Interviewer: We start with a nanobody against a bacterial endonuclease.

Target: MWYVYVLQSLKNQNWFYKGSTPDLKRRFIQHSSGEVQSTKAYLPVRLVYYESYLTEKSARLRESNIKKSGSVWKPLMDRIKNSLLT

Starting nanobody: QWQLVESGGGLVQAGGSLRLSCTASGFTDDNLMYGWYRQTAGNEREWVAFIITERGIYYADSVKGRFTISRDNAKNTVYLQMNSLKPEDTAVYYCATGSIYGPFNPKYWGQGTPVTVSS

Structure prediction before any mutation:
Amino acid sequence: MWYVYVLQSLKNQNWFYKGSTPDLKRRFIQHSSGEVQSTKAYLPVRLVYYESYLTEKSARLRESNIKKSGSVWKPLMDRIKNSLLT
Amino acid sequence: QWQLVESGGGLVQAGGSLRLSCTASGFTDDNLMYGWYRQTAGNEREWVAFIITERGIYYADSVKGRFTISRDNAKNTVYLQMNSLKPEDTAVYYCATGSIYGPFNPKYWGQGTPVTVSS
């Protein structure tokens, strides 16, 4: 399984990171340990969303679409924010 | 049945040091982070420090440079070394644990260990 995931910065709660990985736990620990340059300045982070795909190719395509398209990202972000209410 | 057992609290003079310990047992989830919180009478618990890994360590601004959190995985024990203690550090200190994925939202709490810092 490959995962497309979203992290939220706890010090800047409007900031989100989108990525993909075959190992969600290992990748999250890398982020939380400051080993990922793109999230280092926004630590600490929490995992707020993930989805899974059988293949790497499908996950990377989804990640790319989320990153490059506001019309893909905004509905997902809105659903994530709603799920975080209480 | 899970347990979180704090120890090491007590009375200490300002400028002194204490080391708190928290021993965890009976948890079946191995994706847990650990943290220390404190509470004064009439106030909500406030976050002090948490540890995800030896490199994933965070402190509240009020304790940074004075307190050190550490973890001994072989003993299932988390420590809080408190140096240069001030009267405003007087509180009940709680060990807490929860998902590594949501570090500021612990689900399990110890009973607390009181710390009093006198002038």
């Amino acid at each position: 399984m490959w995962y497309v995931y979203v992290l939220q910065s706890l010090k800047n709660q409007n900031w989100f990171y989108k990525g993909s990985t075959p190992d969600l736990k290992r990748r999250f620990i890398q982020h939380s340990s400051g080993e990922v340059q793109s999230t280092k300045a926004y630590l600490p982070v929490r995992l707020v969303y993930y989805e899974s795909y059988l293949t790497e190719k499908s996950a990377r395509l989804r990640e790319s679409n989320i990153k490059k398209s506001g019309s893909v990202w905004k509905p997902l972000m809105d659903r994530i924010k709603n799920s975080l209410l209480t | 049945q899970w347990q979180l057992v704090e120890s090491g609290g007590g009375l200490v003079q300002a400028g002194g040091s204490l080391r708190l310990s928290c021993t965890a047992s009976g948890f079946t989830d191995d994706n847990l982070m650990y943290g220390w919180y404190r509470q004064t009478a009439g106030n909500e618990r406030e976050w002090v420090a948490f540890i995800i890994t030896e490199r994933g360590i965070y402190y509240a601004d009020s304790v940074k440079g004075r307190f050190t959190i550490s973890r001994d995985n072989a003993k299932n024990t988390v420590y809080l070394q408190m140096n240069s203690l001030k009267p405003e550090d007087t509180a009940v200190y709680y060990c807490a644990t929860g998902s590594i994925y949501g570090p500021f939202n612990p689900k399990y709490w110890g009973q607390g260990t009181p710390v009093t810092v006198s002038s």

How does it sit?

Designer: Every structure and binding effect here is computed, and none is an experimental measurement. Numbering is sequential along each chain, not by an antibody scheme.

In CDR3, Y101 lies against target K25, F28 and L47 and forms a backbone-to-backbone hydrogen bond with L47. Nearby, I100 meets target K25 and I29, P103 meets target R46, and F104 covers target L10 and P44. In CDR2, F50 touches target P44, while Y58 rests on target L43 and P44 and hydrogen-bonds to the target's S32 backbone. Binder T53 hydrogen-bonds to target S33, and R55 forms a salt bridge with target E35. CDR1's N31 hydrogen-bonds to target K25.

Interviewer: What does mutating the nanobody with N31Y+R55D+Y101V do?

Designer: Computed binding goes down sharply. No reliable pose emerges, so I can only infer why: the mutations replace a hydrogen-bond partner of target K25, put a like charge near target E35, and remove a well-packed ring. The start remains the parent, the design we build on.

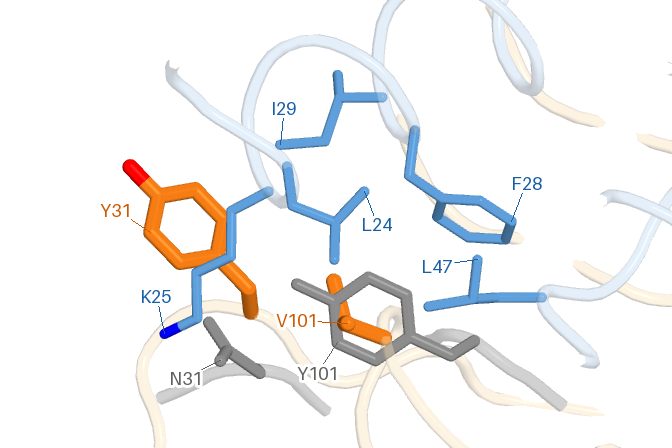
Y101V and N31Y near target K25, F28 and L47, with old side chains gray, new ones orange and target residues blue. Throughout, dashed lines are the polar contacts of just the one model drawn; the text counts only contacts that most of the models share.

Interviewer: And G56S+G102D?

Designer: This is predicted to bind far better and becomes the parent. Both glycines only grazed the target. Now S56 sits against target S32 and hydrogen-bonds to its backbone, while D102 forms a salt bridge with target R46, although T53 loses its bond to target S33. Either new side chain could account for the gain.

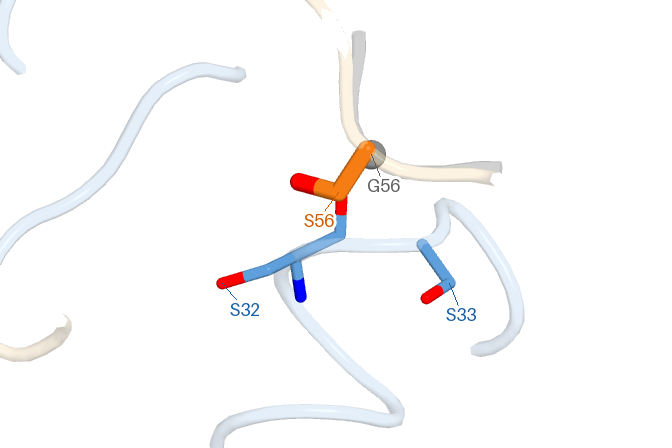
G56S beside target S32 and S33.

Interviewer: What about I52F+D102I?

Designer: It comes out far behind in the prediction. F52 makes fuller contact with target S32, but I102 hardly reaches target R46 and cannot pair with its charge. Losing that salt bridge is a plausible cost, though the ring may share the blame.

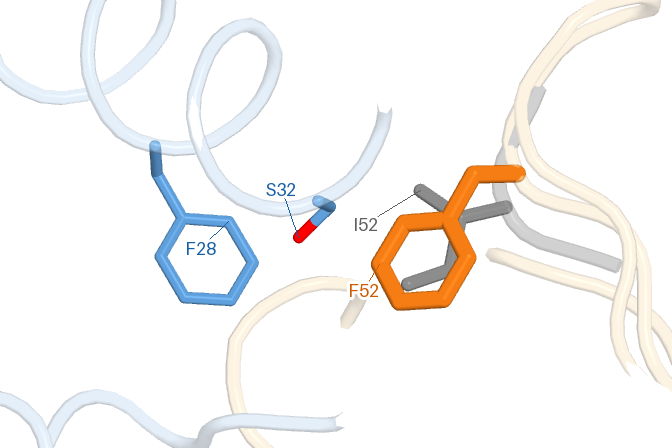
I52F with target F28 and S32.

Interviewer: How does F104I fare?

Designer: Computed binding goes up, so we keep it. The smaller hydrophobic side chain holds on to target L10 and gives up target P44, while binder S56 gains hydrogen bonds to target S33. Perhaps less bulk lets the nanobody settle more comfortably.

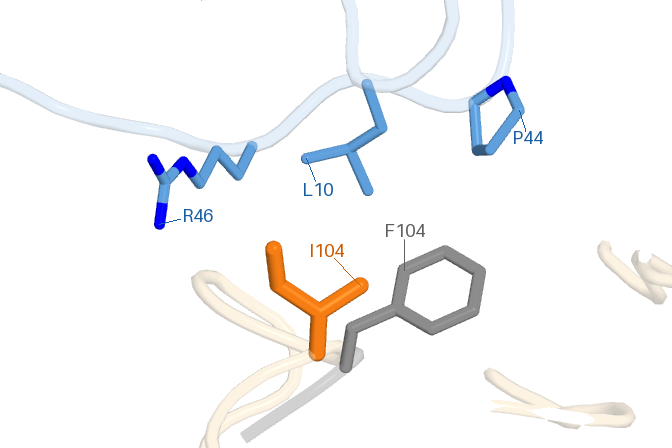
F104I among target L10, P44 and R46.

Interviewer: And Y101F?

Designer: Predicted binding is about level, and the parent stays. Phenylalanine keeps tyrosine's contacts, including the backbone bond to target L47, and adds target L24. The hydroxyl appears dispensable.

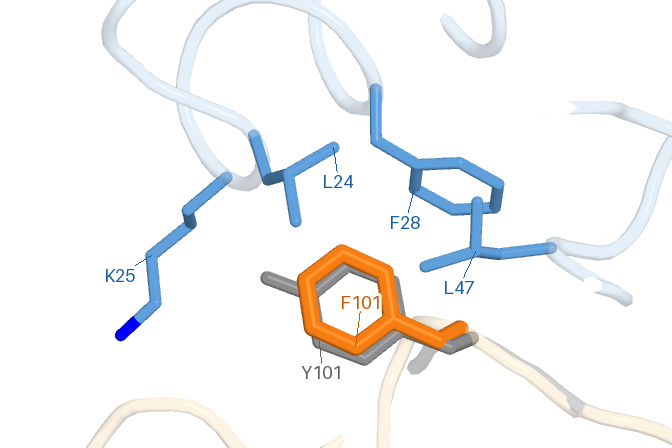
Y101F against target L24, K25, F28 and L47.

Interviewer: What happens with F50S+Y58N+I100V?

Designer: These are predicted to destabilize the complex greatly. All three side chains shrink: S50 lets go of target P44, N58 loses target L43 but still bonds to the S32 backbone, and V100 only brushes target F28. Binder S56 also loses its hydrogen bonds. Thinner hydrophobic packing probably hurts, but I cannot single out one mutation.

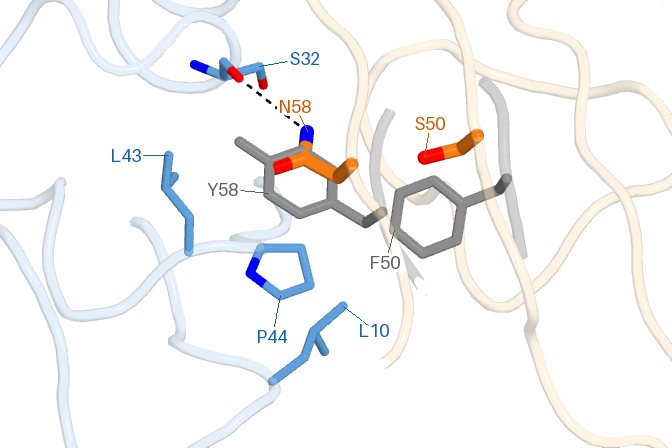
Y58N and F50S with target L10, S32, L43 and P44.

Interviewer: And Y58H+I100L+Y101V?

Designer: That design is predicted to bind worse. H58 preserves the tyrosine's contacts, but positions 100 and 101 both lose target K25, and binder S56 stops bonding to target S33. V101 retains the backbone bond to target L47, which suggests that this bond needs side-chain packing around it.

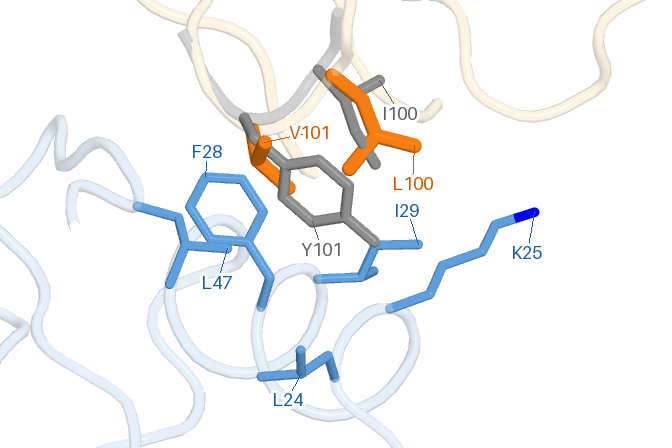
Y101V and I100L near target K25, F28 and L47.

Interviewer: Where does T53S+S56A+Y101F land?

Designer: About even in the prediction, so it is not carried forward. S53 loosens from target I29, and A56 gives up serine's hydrogen bonds while staying against target S32. F101 again reaches target L24, and binder I52 and I100 gain packing. Either those bonds matter little or the added packing compensates.

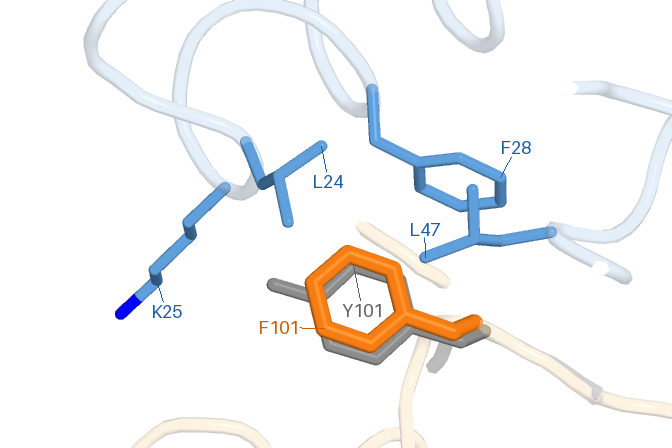
Y101F surrounded by target L24, K25, F28 and L47.

Interviewer: What about N31P+S56Y?

Designer: Computed binding goes down steeply. Proline loses asparagine's hydrogen bond and contact with target K25. Y56 lies on target I29 and S33, without serine's bonds to target S32 and S33. The ring may be too large for this spot on the helix, though both mutations could contribute.

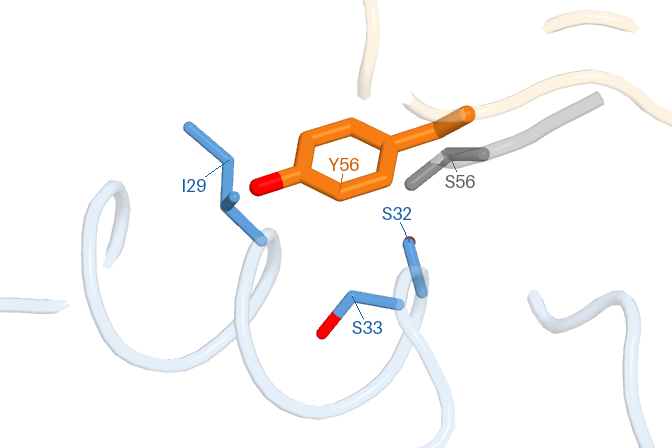
S56Y beside target I29, S32 and S33.

Interviewer: And N31T+R55Y+Y101W?

Designer: It comes out behind in the prediction. T31 touches target K25 but loses the hydrogen bond. R55 only skims target E35 in this parent, and tyrosine loses even that. W101 reaches the same target residues as phenylalanine did, so the contacts show no obvious fault with the larger ring, and the cause stays unresolved.

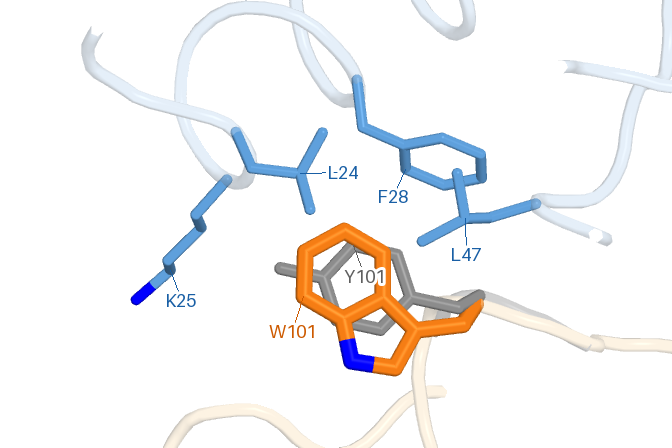
Y101W with target L24, K25, F28 and L47.

Interviewer: How does N31D+I100F do?

Designer: Computed binding is essentially unchanged, and we keep the parent. Despite its opposite charge, D31 makes no lasting contact with target K25. F100 keeps target K25 and F28 and adds I29. A loss and a gain may cancel, or both may be minor.

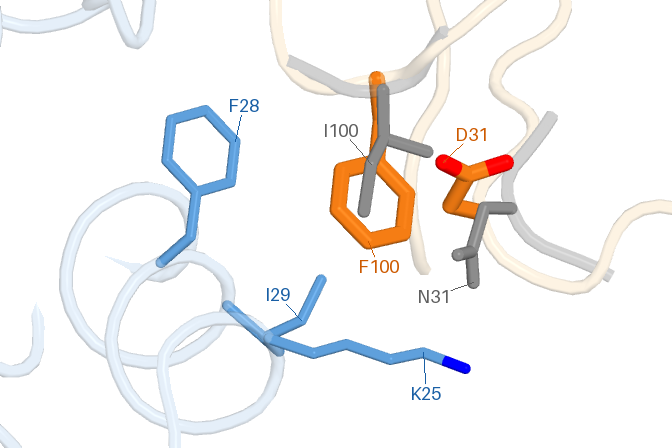
I100F and N31D near target K25, F28 and I29.

Interviewer: And S56H?

Designer: It is predicted to bind far worse. Histidine touches target I29, S32 and S33 but makes none of serine's hydrogen bonds, and binder Y58 slips off target L43. Alanine also lacked those bonds in a design that held level, so bulk is the likelier problem.

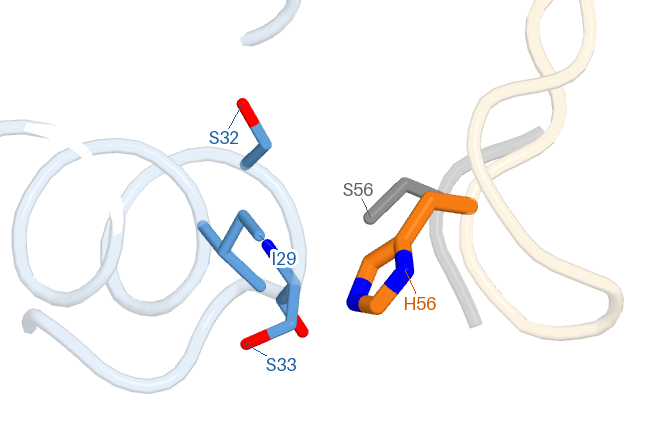
S56H against target I29, S32 and S33.

Interviewer: What does D30E+I52T+D102Q do?

Designer: The combination is predicted to destabilize the complex. Binder positions 30 and 52 had only marginal contacts, and these dwindle. Neutral Q102 trades the salt bridge with target R46 for a hydrogen bond to the target's L47 backbone. Together with the D102I design, this suggests the charge matters, though neither isolates it.

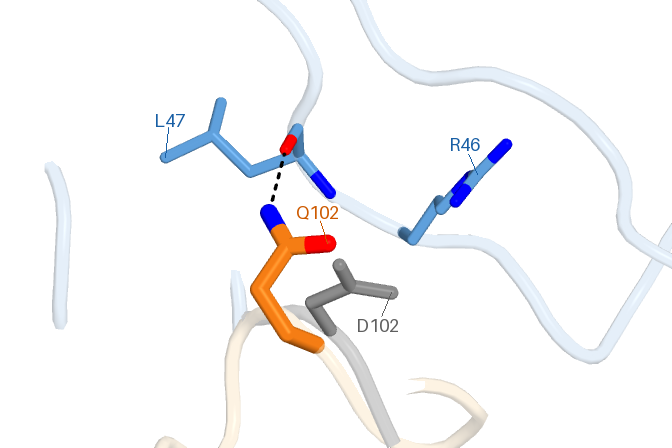
D102Q beside target R46 and L47.

Interviewer: And R55K?

Designer: The prediction hardly moves, so arginine stays. It only grazes target S32, S33 and E35 here, and lysine grazes the two serines. Swapping positive side chains at such a loose contact seems to matter little.

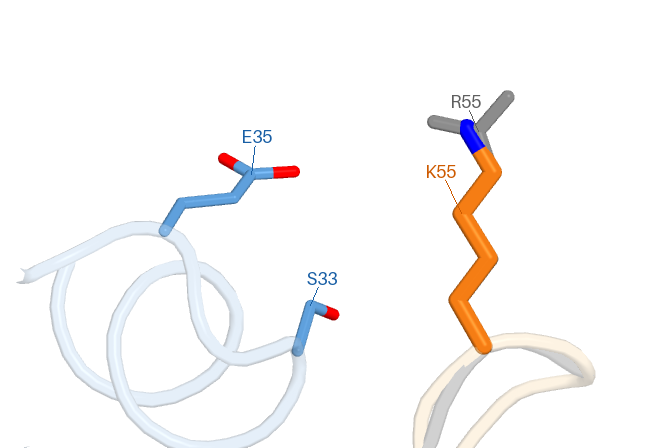
R55K near target S33 and E35.

Interviewer: What about S56A+Y58H+Y101F?

Designer: This comes out ahead in the prediction and becomes the parent. A56 rests on target S32 without hydrogen bonds. H58 keeps tyrosine's bond to the target's S32 backbone and its packing against L43 and P44, and F101 adds target L24. Framework W47 now meets target P44, and binder I100 reaches target I29. The other two mutations were neutral alongside T53S, so H58 may help, but keeping T53 could also matter.

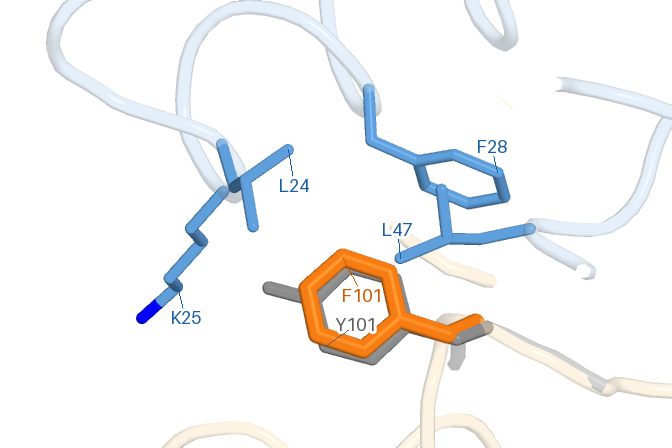
Y101F amid target L24, K25, F28 and L47.

Interviewer: And I52Y?

Designer: Computed binding goes down. Tyrosine presses against target F28, I29 and S32, which isoleucine only brushed, while binder T53 loses target I29. The ring may crowd its neighbor, so added contact need not mean a better fit.

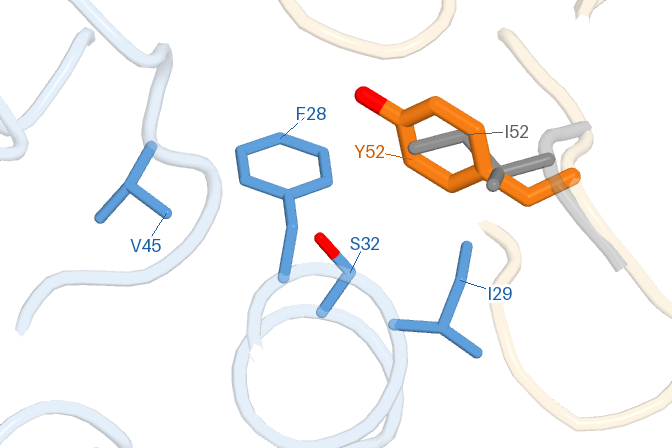
I52Y with target F28, I29, S32 and V45.

Interviewer: Which design is best overall?

Designer: The one carrying G56A+Y58H+Y101F+G102D+F104I relative to the start. It is predicted to bind far better than the start, with a confidently modelled interface.

Its sequence: QWQLVESGGGLVQAGGSLRLSCTASGFTDDNLMYGWYRQTAGNEREWVAFIITERAIHYADSVKGRFTISRDNAKNTVYLQMNSLKPEDTAVYYCATGSIFDPINPKYWGQGTPVTVSS

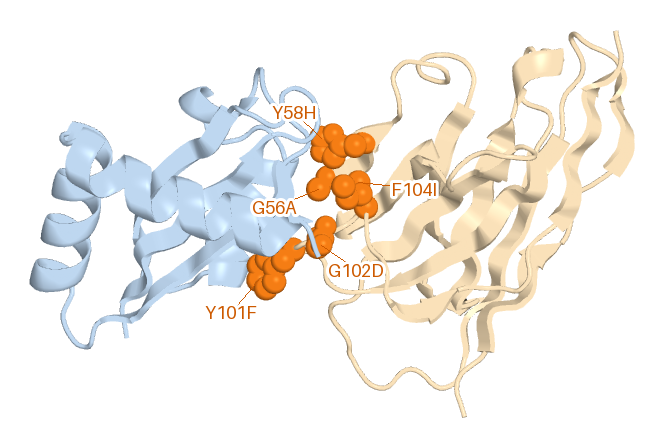
The final complex, with the target pale blue, the binder pale orange and side chains that differ from the start as orange spheres.

Interviewer: So what does this target want from a binder?

Designer: In CDR3, the predictions favor phenylalanine or tyrosine at 101, lying across target K25, F28 and L47 with its backbone bonded to the L47 strand. They favor a hydrophobic side chain at 100 against target F28, aspartate at 102 facing target R46, and isoleucine over phenylalanine at 104 on target L10.

In CDR2, they favor a small residue at 56, serine or alanine, against target S32. Position 58 suits histidine or tyrosine, rings that can bond to the target's S32 backbone while covering its L43 and P44, with binder F50 alongside. The best design also keeps N31 on target K25 and shows R55 paired with target E35, though that salt bridge comes and goes.

The predictions argue against rings at binder positions 52 and 56. With less certainty, because those mutations came in groups, they also discourage removing the charge at 102 or stripping away the rings at 50, 58 and 101.